# A minibinder on the strands of ribosomal protein uL6

The surface our binder covers is a stretch of beta sheet and its neighbouring loops on large ribosomal subunit protein uL6. It offers greasy isoleucine and methionine side chains, an acidic aspartate, and backbone groups available for hydrogen bonding. The binder is a helical protein of 74 residues. All the structures and outcomes we will discuss are computed, and none is measured.

Here is the target: MSRVAKSSITIPTSVEVIITGNLMSVKGRLGQLNMSIHPCVAIMNTNSKLSFDIITIEKKEQRKAWAQAGTARANTANLIQGVTEGWKKKLTLIGVGYRAKVMGKILDLTLGFSHPINYKFPEGIIVETPSQTEIIIKGMDKQKVGQVASEIRSYRPPEPYKGKGVRYIDEQVIHKETKKK

And here is the starting binder: GGPTFSLRETRAIVFAIMGDEVELQQQRDFLTQLTAQLFNKLDKEGSGRITVDQLRRLIREVKRVFRRFKAAQQ

Structure prediction before any mutation:
Amino acid sequence: MSRVAKSSITIPTSVEVIITGNLMSVKGRLGQLNMSIHPCVAIMNTNSKLSFDIITIEKKEQRKAWAQAGTARANTANLIQGVTEGWKKKLTLIGVGYRAKVMGKILDLTLGFSHPINYKFPEGIIVETPSQTEIIIKGMDKQKVGQVASEIRSYRPPEPYKGKGVRYIDEQVIHKETKKK
Amino acid sequence: GGPTFSLRETRAIVFAIMGDEVELQQQRDFLTQLTAQLFNKLDKEGSGRITVDQLRRLIREVKRVFRRFKAAQQ
């Protein structure tokens, strides 16, 4: 059995995939996303399944082509999840008096600076504050969700002594040995 | 120089050669897509046209990939 059969993705009934030239368009419940198809990758949509294969002009490029096919498959899976369930990142605030609040399309942050920080979310991003110390960033585009989370964290990254700052919910922060004194 | 072929002309030639191997609508759609991908890969300068030698390479690769995919579906 060839790699084509092992690499397939089952398309959910709520999702429509259209391939035109080198462009894949994925439409689902939450919206539509597009992806460019790498020139060495062939994608076949048959019976609600997407199969991935390589296009090579030279046999010695086959390993690189299969790496690109794997990347295309992973990116396609991300698009499908993005338009069906969406992507999210969760941030937490560590520090006395640090607070986050959503006001319309602006995230208002109190992070110990002389002024509050107002972060305006880009189009396609939803930000929620379940508590004053928790931030959830949601969207269809995995990369954009990650970028927004990174930008918010960058206002005050965790500091090495007490870990005060904005961090990802599962982030490990290396602490220096200063708490004993 | 030599004759060149647009994507539309290339697609017509591919189907003239391989049309009798297409048994399912999904296979027709795939052959159309595969031809476009190979055309764009060969047309590195974005001229919208490929040479006779490039067309021959395109047809060989289209045959190889299409038939390999059909065999995997057996």

From the binder's second helix, F30 lies against target A42, I43 and M44, while L34, Q37 and L38 gather around target I55. From its third helix, R68 pairs with target D53, and F69 rests on the sheet. We compare each mutant with the current lead, the best design so far, beginning with this one.

## The sheet and its edges

We begin with Q to W at position 37: probably a worse binder. The glutamine hydrogen bonds to the backbone of target V41 and leans on target I55. With tryptophan, no reliable bound arrangement emerges. Plausibly, a large, rigid ring cannot reach the backbone as a slender amide does.

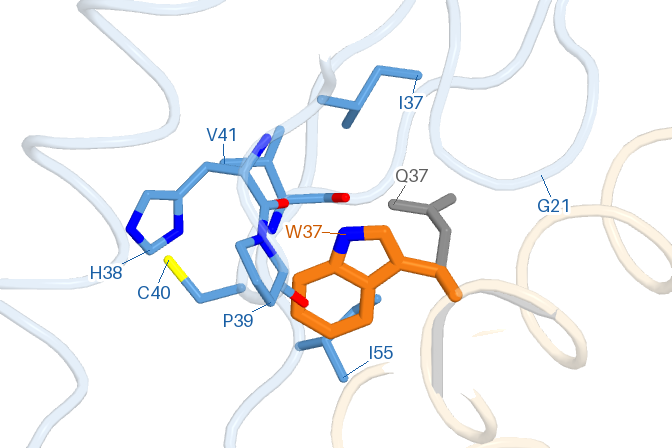
Q to W at position 37, overlaid on the earlier design's pose, with the old side chain gray, the new one orange, and target residues including V41 and I55 blue. The close-ups each come from a single predicted structure, whose polar contacts are dashed; the discussion ignores those that don't recur across predictions.

Combining F to Y at position 30 with Q to M at position 37 is likely a setback. Tyrosine adds a hydroxyl to the ring that meets target A42, I43 and M44, and methionine lacks the amide that bonds to target V41. Either could hurt, but the mutant's placement is uncertain and we cannot separate them.

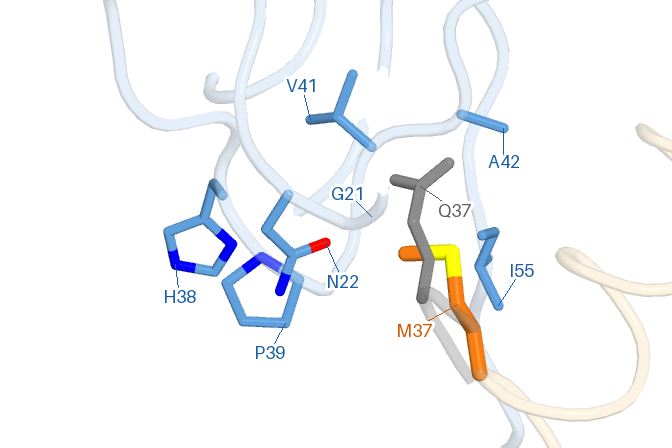
Q to M at position 37, with target V41, A42 and I55.

The mutant with R to K at position 68 is built from the current lead, and it is predicted to be the weaker binder. Arginine forms a salt bridge with target D53. Lysine keeps the charge, yet the complex is no longer modelled convincingly, which suggests that arginine's reach or its forked tip matters.

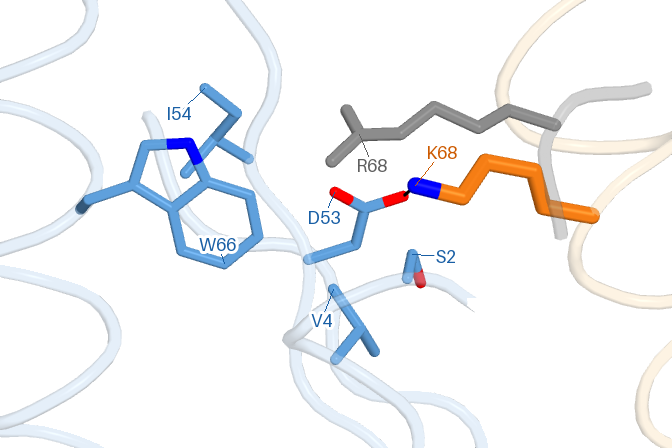
R to K at position 68, with target V4, D53 and I54.

Changing Q to I at position 33 gives reduced predicted binding. The glutamine only grazes target I19, G21 and I43, and the mutant has no trustworthy pose. Such faint contacts do not explain the loss.

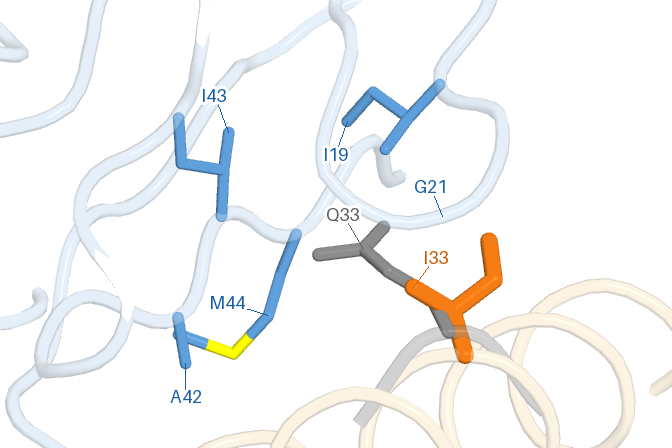
Q to I at position 33, with target I19, G21 and I43.

The verdict on L to Y at position 34 with N to L at position 40: a predicted setback. Binder L34 sits against target I55, whereas binder N40 just brushes target N22. Tyrosine may crowd the isoleucine, but with paired mutations and no dependable structure, that remains a guess. The starting design is still the current lead.

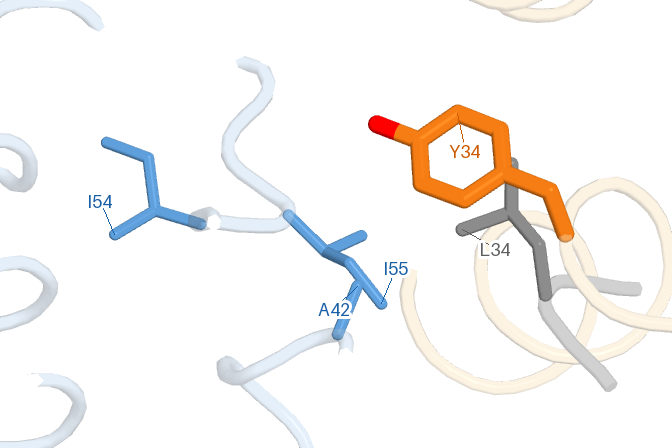
L to Y at position 34, with target A42, I54 and I55.

## Around target M44 and the I55 loop

Now F to L at position 69: probably a far better binder. Phenylalanine touches target V4, M44 and S51. Leucine lets go of V4, keeps the others, and adds target A42, F52 and D53. Elsewhere, binder L24, L38 and F66 pick up target T46, I57 and M44, respectively. The smaller side chain seems to let the whole binder settle more closely, and this mutant becomes the current lead.

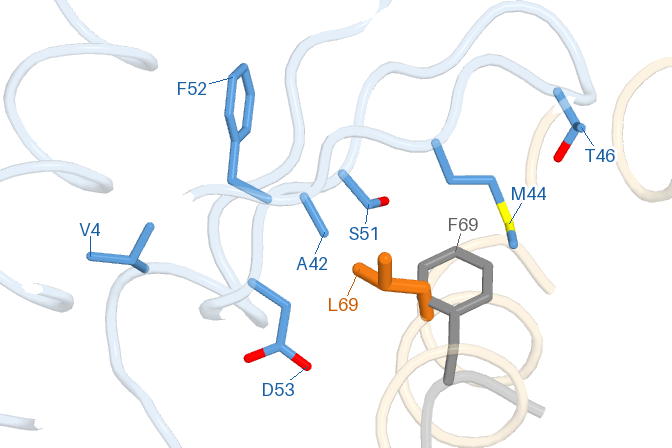
F to L at position 69, with target V4, A42, M44, S51, F52 and D53.

K to L at position 41 is likely a wash. The side chain trades target I55 for target P39. Other contacts shuffle too: binder Q26 gains target N45, for instance, while binder L24 loses target T46. Gains and losses may cancel, and we keep the lysine.

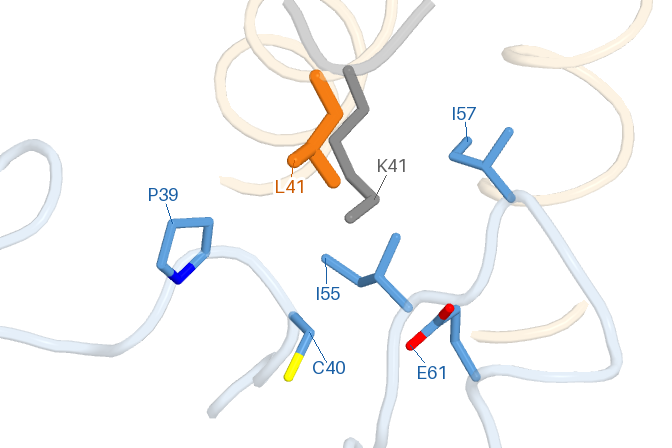
K to L at position 41, with target P39, I55 and I57.

Put R to E at position 64 into the current lead, and we expect a weaker binder. Arginine hydrogen bonds to the backbone of target I54, while glutamate finds no lasting partner. The bond from binder E61 to the backbone of target T56 also disappears. A negative charge near target D53 may be pushing this part of the helix away.

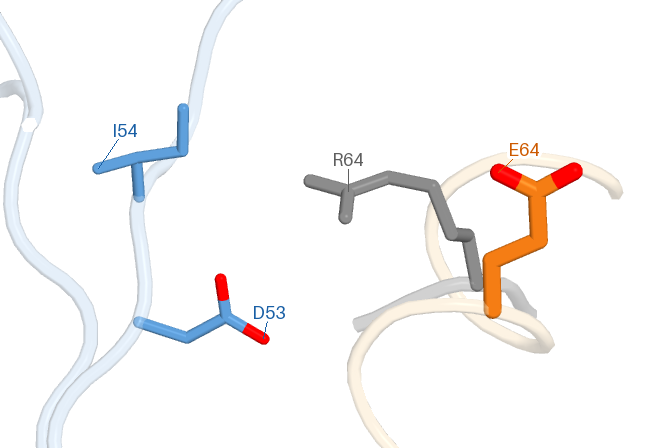
R to E at position 64, with target D53 and I54.

The mutant with F to H at position 66 shows reduced binding in the prediction. Phenylalanine presses against target M44, which histidine hardly reaches, and binder L24 and L38 lose target T46 and I57. Methionine probably prefers the larger, less polar ring as a neighbour.

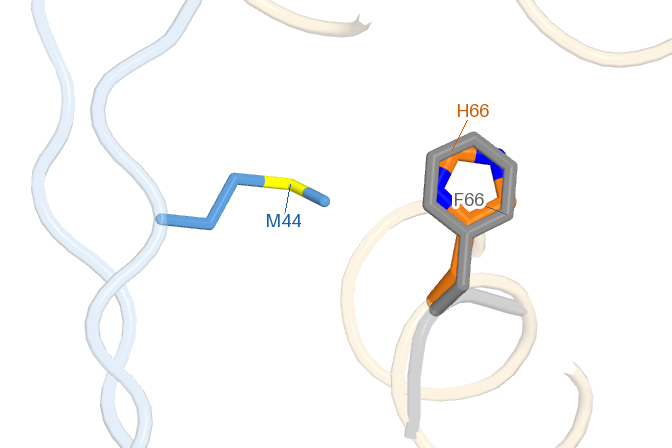
F to H at position 66, with target M44.

## The binder's first and second helices

In sum, F to W at position 15 is a predicted neutral change. This position lies on the binder's first helix, where neither ring makes sustained contact with the target, so the interface presumably feels little difference. Phenylalanine stays.

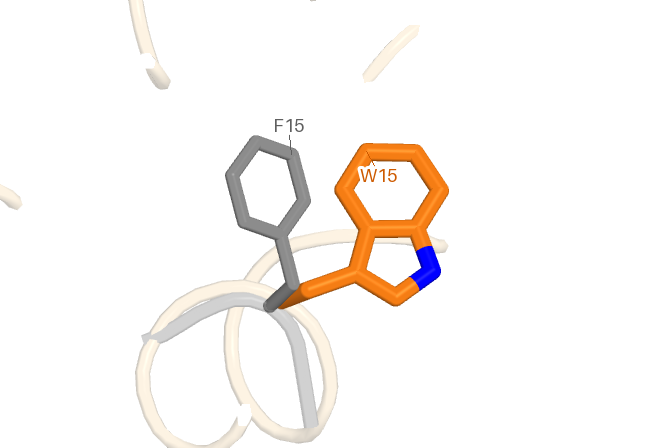
F to W at position 15, with no target residue near enough to be drawn.

Next, Q to N at position 33 with L to T at position 38: probably a better binder. In the current lead, Q33 rests on target G21. The shorter asparagine keeps that contact and adds a hydrogen bond to the glycine's backbone, which has no side chain to shield it. Threonine stays on target I55 but gives up leucine's contact with target I57. The new bond is a tempting explanation, although neither mutation is tested alone. Both go forward into the current lead.

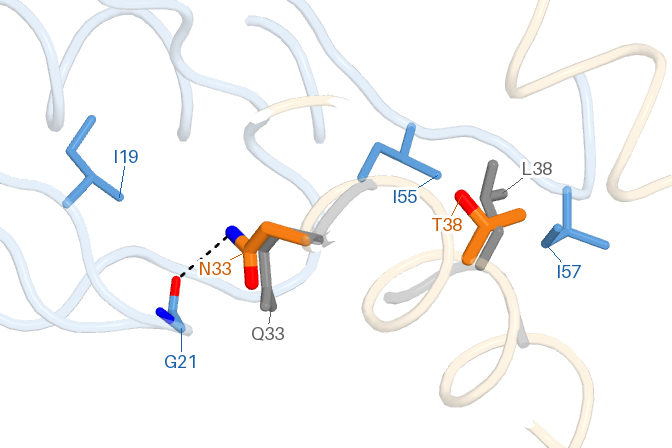
Q to N at position 33 and L to T at position 38, with target I19, G21, I55 and I57.

## From the target's G21 loop across the sheet

N to Y at position 33 together with L to H at position 69 is likely a large setback. Tyrosine removes the small amide that bonds to target G21, and histidine puts a polar ring where leucine nestles among target A42, M44 and F52. The binder can no longer be placed with confidence, and either mutation, or both, could be responsible.

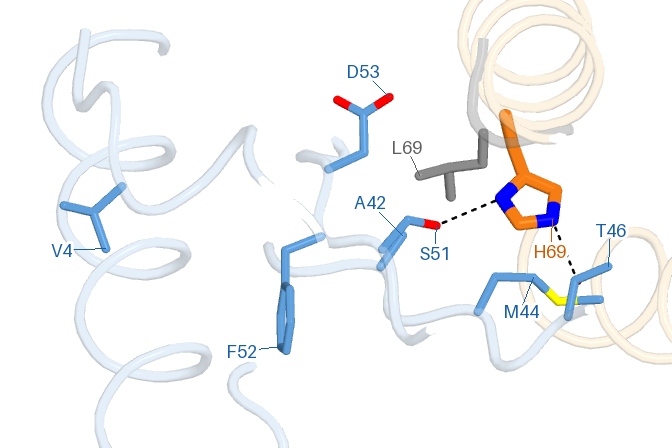
L to H at position 69, with target A42, M44, S51, F52 and D53.

Built from the current lead, the mutant with K to G at position 41 is predicted to be neither stronger nor weaker. Lysine here lies along target I55 and I57, while glycine only skims I57. Binder Q73 gains a hydrogen bond to target S51. The lysine's packing appears dispensable, but the current lead is unchanged.

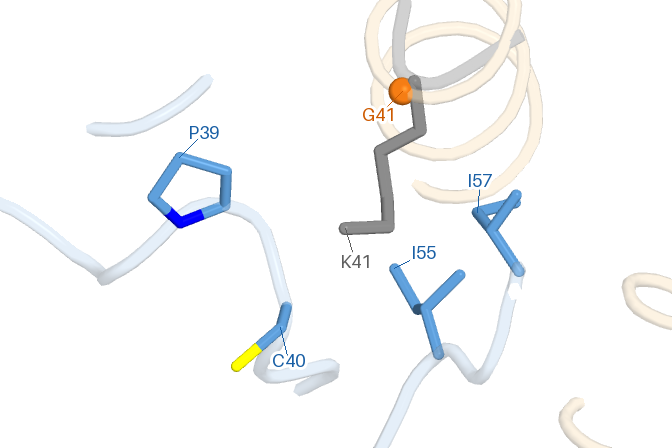
K to G at position 41, with target P39, I55 and I57.

Pairing K to L at position 41 with L to A at position 69 leaves computed binding about the same. Binder L41 keeps target I55 and I57 and adds target P39, whose backbone now also bonds to binder Q37. Binder A69 retains only target M44. The gains may offset the lost packing, or position 69 may mainly need to be free of a bulky ring. Neither mutation is carried forward.

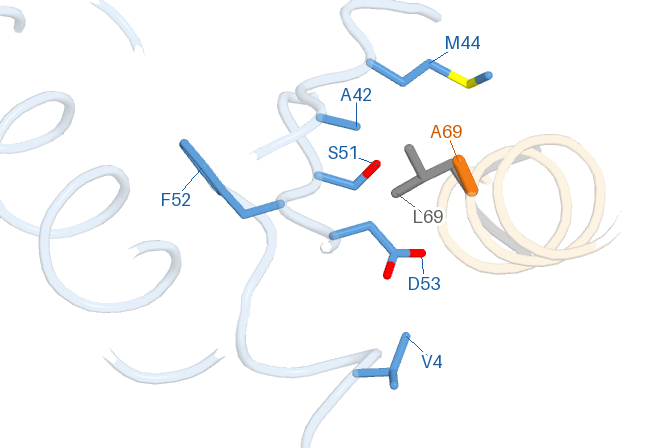
L to A at position 69, with target A42, M44, S51, F52 and D53.

The verdict on F to V at position 30 with Q to W at position 37: a large predicted setback. Valine holds target M44 but loses target A42 and I43. Tryptophan touches target I55 without glutamine's bond to target V41. Along the same helix, binder N33 leaves target G21 and binder T38 leaves target I55. Shrinking one side chain while enlarging another may unseat the helix, though we cannot apportion the blame.

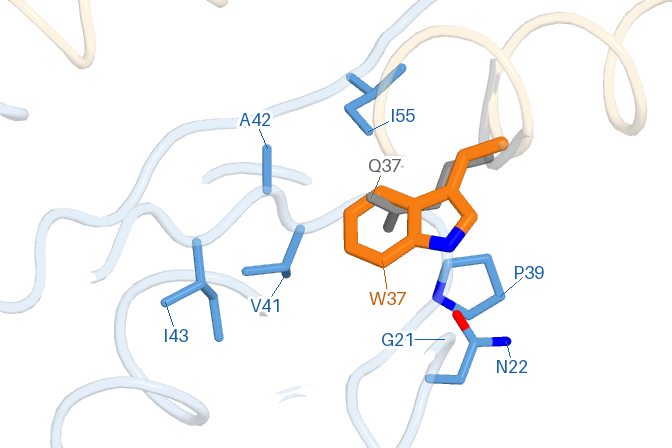
Q to W at position 37, with target G21, V41, A42 and I55.

## The interface as a whole

The best design carries Q to N at position 33, L to T at position 38 and F to L at position 69. Its interface is confidently modelled, and it is predicted to bind far better than the start.

Here is its sequence: GGPTFSLRETRAIVFAIMGDEVELQQQRDFLTNLTAQTFNKLDKEGSGRITVDQLRRLIREVKRVFRRLKAAQQ

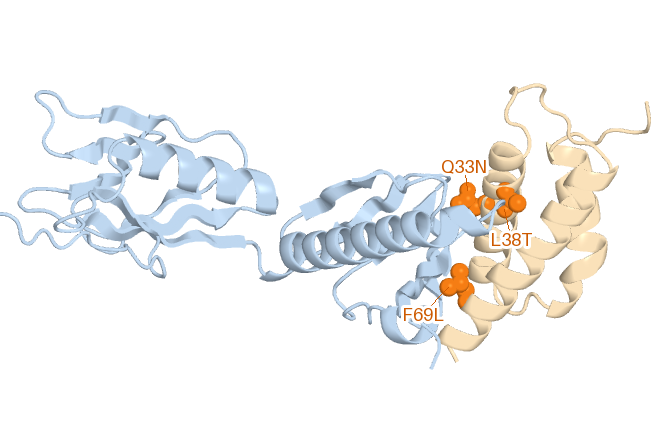
The whole final complex, with the target pale blue, the binder pale orange, and side chains that differ from the start as orange spheres.

So what does this target want? On the binder's third helix, the predictions favor a modest aliphatic side chain at 69, with leucine the best supported, and phenylalanine at 66 against target M44. They favor arginines at 64 and 68, reaching the backbone of target I54 and the charge of target D53.

On the second helix, they favor amides that meet the target's backbone: glutamine at 37, and asparagine at 33 in company with threonine at 38. Binder F30 and L34 supply hydrophobic packing, though each is changed only alongside another mutation. Binder position 41 is tolerant, and 15 accepts a larger ring.

The predictions disfavor rings at binder position 69, tryptophan at 37, isoleucine at 33, histidine at 66, glutamate at 64, and even lysine at 68. Overall, they favor nonpolar side chains sized to fit the sheet, bordered by polar groups that can reach its backbone.